Nanobody design against the bacterial ATP synthase epsilon chain

The target was the bacterial ATP synthase epsilon chain, or possibly one domain of it: MAALQVELVAADRKVWEGEASQVSARSVEGDLGVLPGHQPMLCVLAEGEVRINSGGWRTATVDGGFMSVDHDRVTIVAETVDAAGMGS

The starting nanobody, numbered sequentially along its chain, was: QVQLVETGGGLVQAGGSLRLSCAASGNLSLILRIGWYRQAPGKQRELVAAIKLYGRLIYADSVQGRFTISRDNAKNAVYLQMNSLTPEDTAVYFCNAGKINDPRLSEIVDYWGQGTQVTVSS

A model of the two together, with the target as the first chain:
């Protein structure tokens, strides 16, 4: 089963990392989703939710940022992340 | 590599105005935040004003309504217009940028200028 390798990083800490089947986020051009096999992409995120499906949906709120996708690695970097919904 | 150079500091009477400039050079892609911090003697460095992604502006409560941050992308410059200055605004003002050098490395890096002194006399 193909999986994404995901890191969610704030200015002050690494907020979450793990495998996921899907990531969704709000870009400035609309909502988007990433699945395994997604072509390389760098997009600018609007303020809003980042959702990560890793044994269930986990949700964080970012104040804008960048999302990089490359060979099933998804890196999300934002200055501020509210991670109350990420669990552990 | 980002270099930030501040100009425009100096001595000014209370109630006066100054305009600080920050010239940015180097690799200016992927900036999350650019703006100004200040540090008075014996105090911690504090945020004054910043421009975040999509032009969102933030200001410290103590400067709201008196200071204005702006940006000229053609010149790669960030400005801080400071009006109605008081002695409590006396500090070294630093330009700061927070950016990602390589988005695959998941790392935010801060760059700082050397600072410019602002002194407000009563």
């Amino acid at each position: 089963m193909a999986a994404l390798q995901v890191e969610l990083v704030a200015a002050d800490r690494k907020v979450w990392e793990g495998e996921a089947s899907q990531v969704s986020a709000r870009s400035v051009e609309g909502d988007l989703g990433v699945l395994p096999g997604h072509q390389p992409m760098l997009c600018v995120l609007a303020e809003g939710e980042v959702r990560i499906n890793s044994g269930g949906w986990r949700t964080a709120t970012v104040d804008g940022g960048f999302m990089s996708v490359d060979h099933d690695r998804v890196t999300i970097v934002a200055e501020t992340v509210d991670a109350a919904g990420m669990g552990s | 590599q980002v270099q930030l150079v501040e100009t425009g500091g100096g001595l000014v009477q209370a109630g006066g105005s100054l305009r600080l400039s920050c010239a940015a050079s180097g690799n200016l892609s992927l900036i999350l935040r650019i703006g100004w911090y200040r540090q008075a003697p014996g105090k911690q460095r504090e945020l004054v004003a910043a421009i975040k992604l999509y032009g969102r502006l933030i200001y410290a409560d103590s400067v709201q309504g008196r200071f204005t941050i702006s940006r000229d992308n053609a010149k790669n410059a960030v400005y801080l217009q400071m009006n109605s200055l008081t002695p409590e605004d006396t500090a070294v003002y630093f330009c700061n940028a927070g950016k990602i050098n390589d988005p695959r490395l998941s790392e935010i890096v801060d760059y700082w200028g050397q600072g410019t002194q602002v002194t407000v006399s009563s």

No experimental measurements were used; all structures and binding effects are computational predictions.

Variant I31R had lower predicted target affinity than the running best, at this point the starting design. The binder's Ile31, in CDR1, had only grazed the target's Phe66. With arginine there, no reliable bound pose emerged. A long charged side chain may sit poorly beside an aromatic patch, although so light a contact explained little.

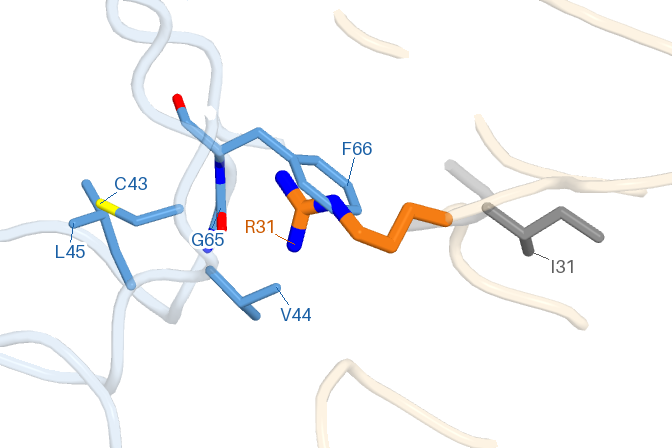
I31R laid onto the earlier design's pose near the target's Val44, Gly65 and Phe66, with the old side chain gray, the new one orange and target residues blue. These views use one predicted model apiece and draw its polar contacts as dashes; the discussion ignores those that don't recur across predictions.

S106K likely made the binder looser than the running best, according to the prediction. Ser106 in CDR3 had hydrogen-bonded to the target's Glu7 and rested against Val9. Lysine might have paired with that glutamate, but the complex could not be modelled with confidence. The site may suit a short polar group better than a long cation.

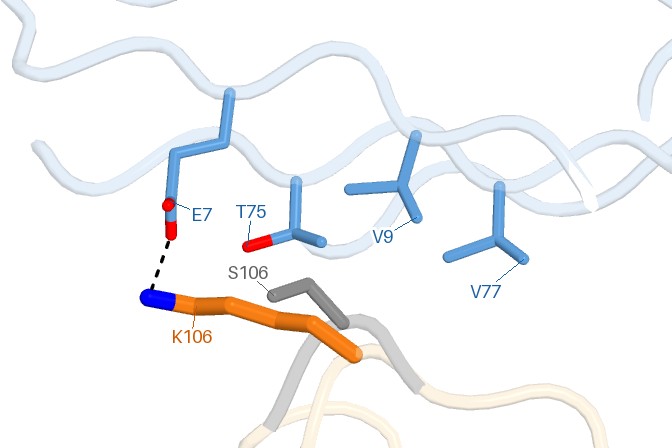
S106K with the target's Glu7, Val9, Thr75 and Val77.

L53R/S106V was expected to weaken binding. Leu53 in CDR2 had lain across the target's Val44, Gly64, Gly65 and Phe66, a largely nonpolar surface with little to offer a charge. Valine at binder position 106 lacked the hydroxyl that had bonded to Glu7. The candidate had no dependable pose, and either mutation could have been responsible.

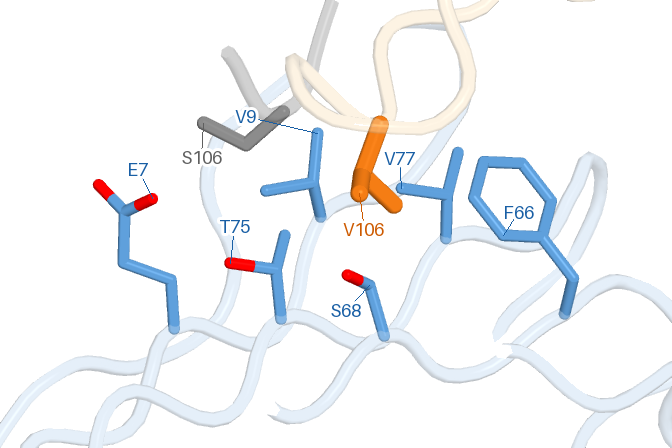
S106V with the target's Glu7, Val9, Thr75 and Val77.

Variant L32V fell below the running best in predicted affinity. The binder's Leu32, in CDR1, had packed against the target's Gly65 and Phe66, whereas the valine version could not be placed confidently. Valine is also hydrophobic but is shorter and branches nearer the backbone, so leucine's reach or shape probably mattered.

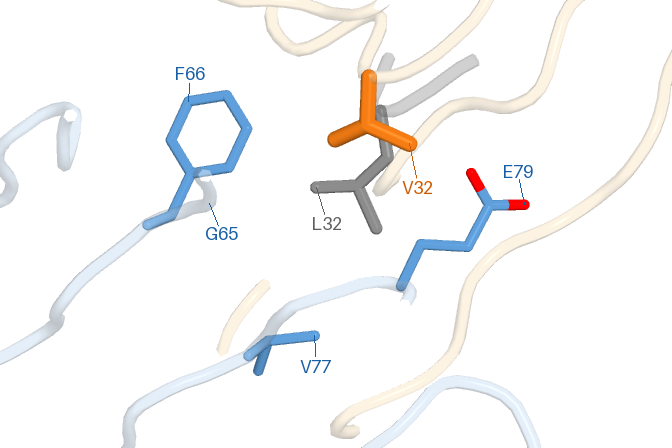
L32V with the target's Gly65, Phe66, Val77 and Glu79.

G98R/I100V likely made a much tighter binder, as modelled, and became the running best. Gly98 in CDR3 had made no lasting contact. Arg98 reached the target's Ala11 and Glu79 and formed a salt bridge with the glutamate, which the binder's Arg33 and Lys52 had already engaged. Val100 kept isoleucine's contacts with the target's Phe66 and Val77, while the binder's Leu32 lost touch with Gly65. The new charge pair was a plausible source of the gain, but neither mutation was tested alone.

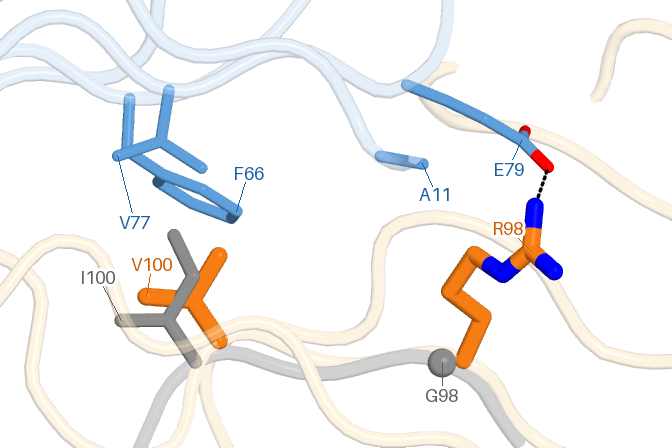
G98R/I100V with the target's Ala11, Phe66, Val77 and Glu79.

L32K/L53Y was expected to weaken binding severely. In the running best, the binder's Leu32 touched the target's Phe66, Ala78 and Glu79, and Leu53 lay over Gly64 and Gly65. The candidate gave no trustworthy pose. Putting a charge beside Phe66 and a bulky ring against the glycine backbone could each have disturbed the fit.

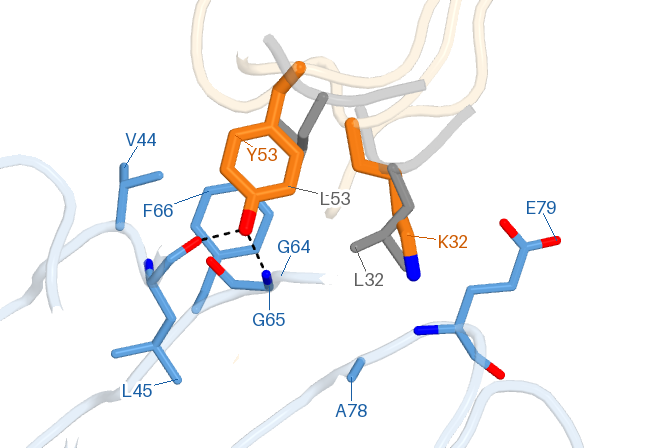
L32K/L53Y with the target's Val44, Gly64, Gly65, Phe66, Ala78 and Glu79.

Variant K52R/S106R had far lower computed affinity than the running best. Lys52 in CDR2 had formed salt bridges to the target's Asp63 and Glu79, and arginine kept only the one to Asp63. Arg106 gave up serine's contacts with Glu7 and Val9 and brought its positive charge close to the target's Arg73. The binder's Arg98 also stopped packing against Glu79, and Pro103 left the target's Leu42. Repulsion and poorer charge pairing may both have contributed.

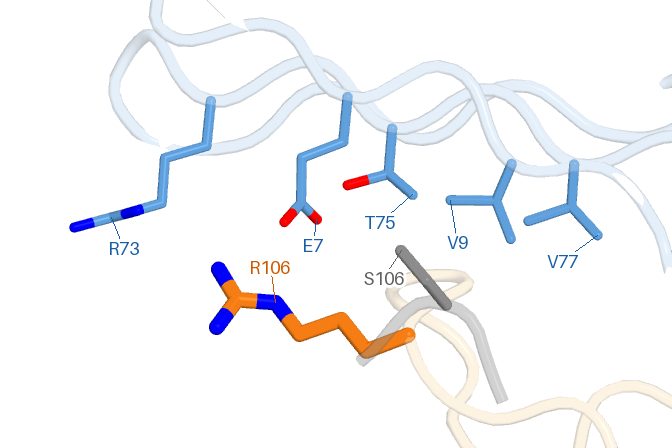
S106R with the target's Glu7, Val9 and Arg73.

L30I likely left the binder much looser than the running best in the model. Both leucine and isoleucine at this CDR1 position touched the target's Phe66, but the binder's Val100 lost its own contact with that ring. The shifted branch point may have upset how neighbouring side chains fitted around Phe66, though the visible change was small for so large an effect.

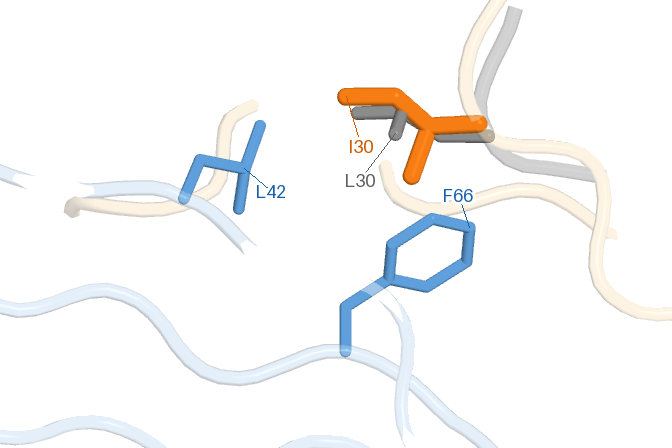
L30I with the target's Leu42 and Phe66.

L30K was expected to weaken binding, though less drastically than L30I. The binder's Lys30 still lay against the target's Phe66, presumably through its hydrocarbon stem, so the contacts did not account for the decline. Together, these substitutions suggested that the position favored leucine's particular shape and that hydrophobicity alone was insufficient.

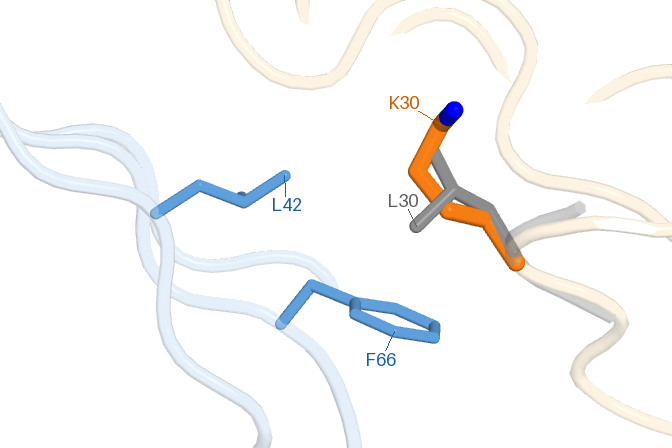
L30K with the target's Leu42 and Phe66.

Variant R33D/S106Y came out far below the running best in predicted affinity. Arg33 in CDR1 had packed against the target's Glu79 and formed a salt bridge with it, and aspartate reversed that charge. Tyrosine put a large ring where the binder's small Ser106 had met Glu7 and Val9. No convincing pose was found, leaving repulsion and crowding as possible causes.

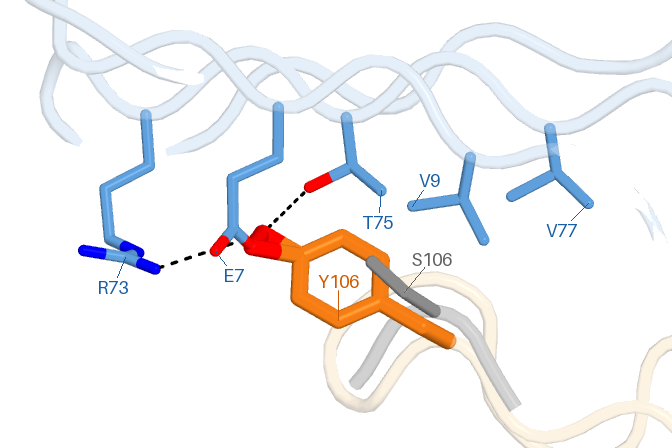
S106Y with the target's Glu7, Val9, Arg73 and Thr75.

P103E/S106N likely tightened the binder, going by the prediction, and was carried forward as the running best. Pro103 in CDR3 had rested on the target's Leu42 and Ser68, whereas Glu103 made no consistent contact. The binder's Asn106 preserved the hydrogen bond to Glu7 and packed against that residue instead of Val9. A compact, neutral hydrogen-bond donor thus seemed to suit the site. The gain could not be assigned to either mutation, but proline's contacts were evidently dispensable in this combination.

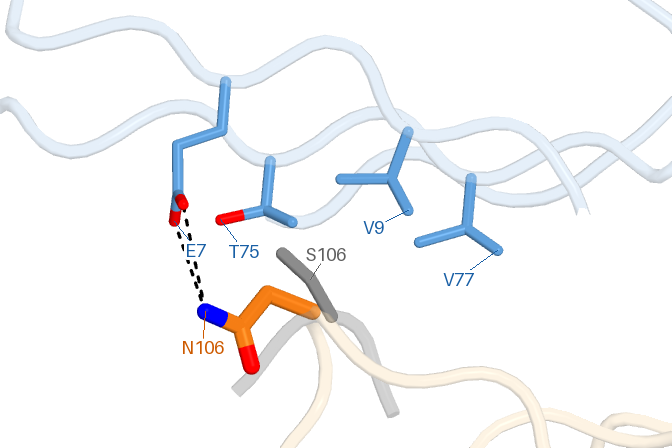
S106N with the target's Glu7, Val9, Thr75 and Val77.

I31T/L53Y was expected to reduce binding. The binder's Thr31 only brushed the target's Phe66, as isoleucine had. Tyr53 kept leucine's contacts with Gly64 and Gly65, added Val44 and hydrogen-bonded to the backbone of Leu45 and Gly65, but no longer touched Phe66. The binder's Arg56 also gained a salt bridge to the target's Glu47. These additions did not yield a better candidate, perhaps because the Phe66 packing was worth more or because threonine carried a cost of its own.

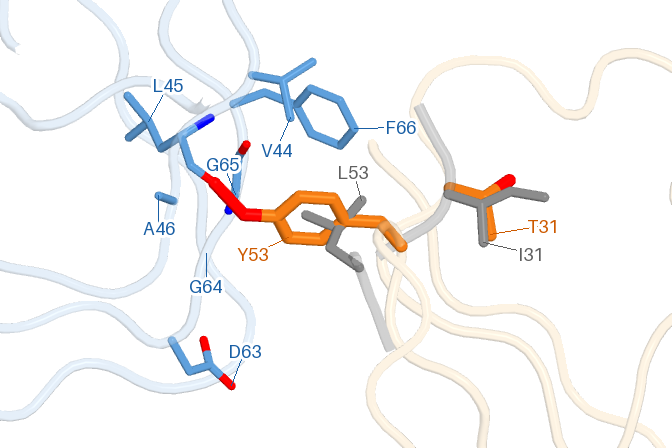
I31T/L53Y with the target's Val44, Leu45, Gly64, Gly65 and Phe66.

Variant Y54I had higher predicted affinity than the running best and replaced it. Tyr54 in CDR2 had packed against the target's Val28, Val44, Leu45 and Ala46, with hydrogen bonds to the backbone of the last two. Ile54 touched only Gly64, which the binder's Leu53 vacated. Elsewhere, the binder's Arg56 formed a salt bridge with Glu47, and Ile108 gained contact with Ala10. The local losses did not explain an improvement; the smaller side chain may have let the nanobody settle more favorably as a whole.

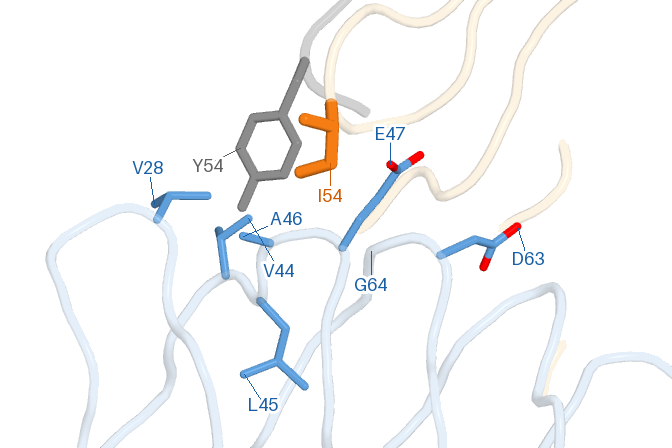
Y54I with the target's Val28, Val44, Leu45, Ala46 and Gly64.

R33L/R56Y likely loosened the binder relative to the running best, as computed. The binder's Leu33 still touched the target's Glu79 but could not form a salt bridge, and Tyr56 exchanged arginine's salt bridge to Glu47 for a hydrogen bond. The binder's Lys52 also lost its bridge to Glu79, and Arg98 its packing there, although Leu32 gained contact with Ala78. The pattern suggested that Arg33 helped organize the basic side chains around Glu79, but its effect was not isolated.

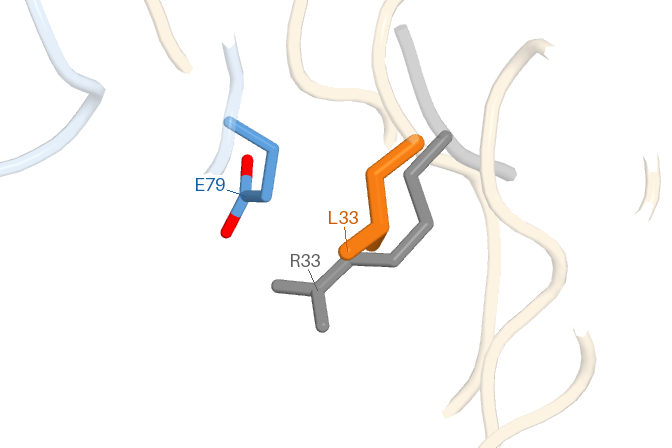
R33L with the target's Glu79.

L53W/I108L was expected to weaken binding sharply. The binder's Leu53 had covered the target's Val44, Gly65 and Phe66, while the larger tryptophan reached only Val44. In CDR3, Leu108 retained isoleucine's contacts with Ala11 and Val77 but lost Ala10. A new contact between the binder's Leu30 and the target's Leu42 did not compensate. Both mutations were hydrophobic, which pointed to shape as the problem at one or both sites.

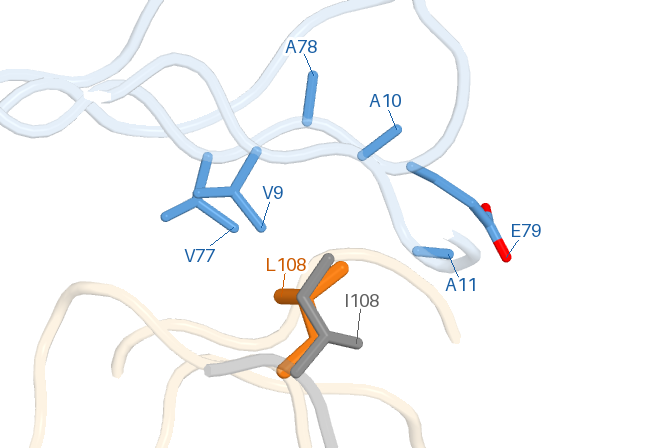
I108L with the target's Ala10, Ala11 and Val77.

Variant R56K was similar to the running best in predicted affinity and was not adopted. Arg56 in CDR2 had formed a salt bridge with the target's Glu47, whereas lysine made no persistent contact. That bridge had come and gone among earlier designs, and its loss here suggested that it contributed little.

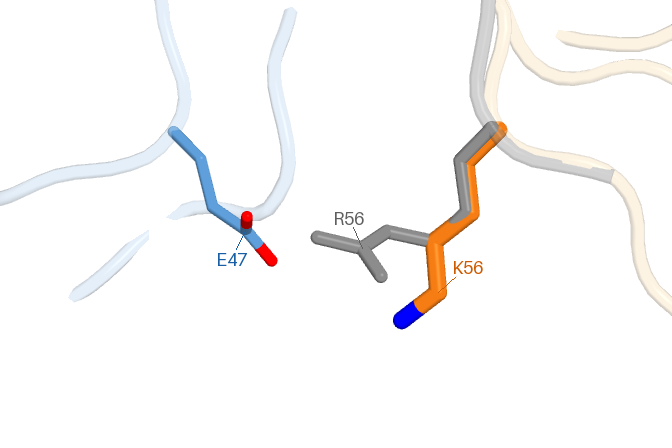
R56K with the target's Glu47.

The best design overall carried Y54I/G98R/I100V/P103E/S106N. It had a confidently modelled interface and was predicted to bind far better than the starting nanobody. Its sequence was: QVQLVETGGGLVQAGGSLRLSCAASGNLSLILRIGWYRQAPGKQRELVAAIKLIGRLIYADSVQGRFTISRDNAKNAVYLQMNSLTPEDTAVYFCNARKVNDERLNEIVDYWGQGTQVTVSS

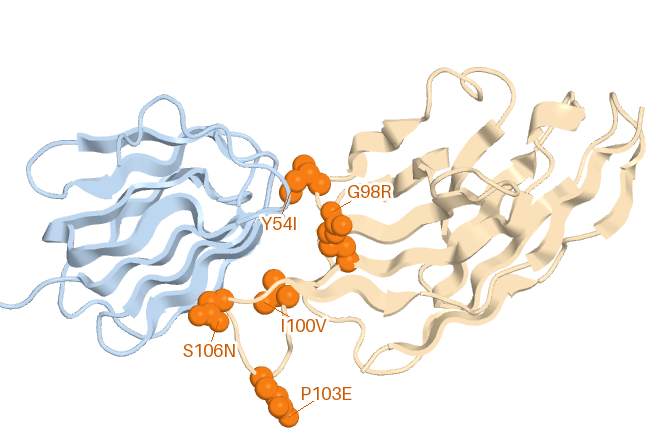
The whole final complex, with the target pale blue, the binder pale orange and the side chains that differ from the start as orange spheres.

The predictions favored well-fitted aliphatic side chains around the target's Phe66, supplied by the binder's Leu30, Leu32, Leu53 and Val100, with Ile108 extending the cover over Ala10, Ala11 and Val77. Even the conservative mutations L30I and L32V lowered predicted affinity. Charged replacements at binder positions 30 to 32 fared poorly, as did every candidate with arginine or an aromatic residue at 53, though those always carried a second mutation. At 54, isoleucine was preferred to tyrosine despite touching less of the target.

The predictions also favored positive charge from the binder's Arg33, Lys52 and Arg98 around the target's Glu79, with Lys52 reaching Asp63 as well. Candidates that altered Arg33 or Lys52 all declined, whereas the salt bridge from Arg56 to Glu47 appeared optional. Opposite the target's Glu7, binder position 106 did best with a small, neutral hydrogen-bond donor such as asparagine or serine. Candidates with valine, tyrosine or a long cation there were disfavored, the cations possibly because the target's Arg73 lay close by.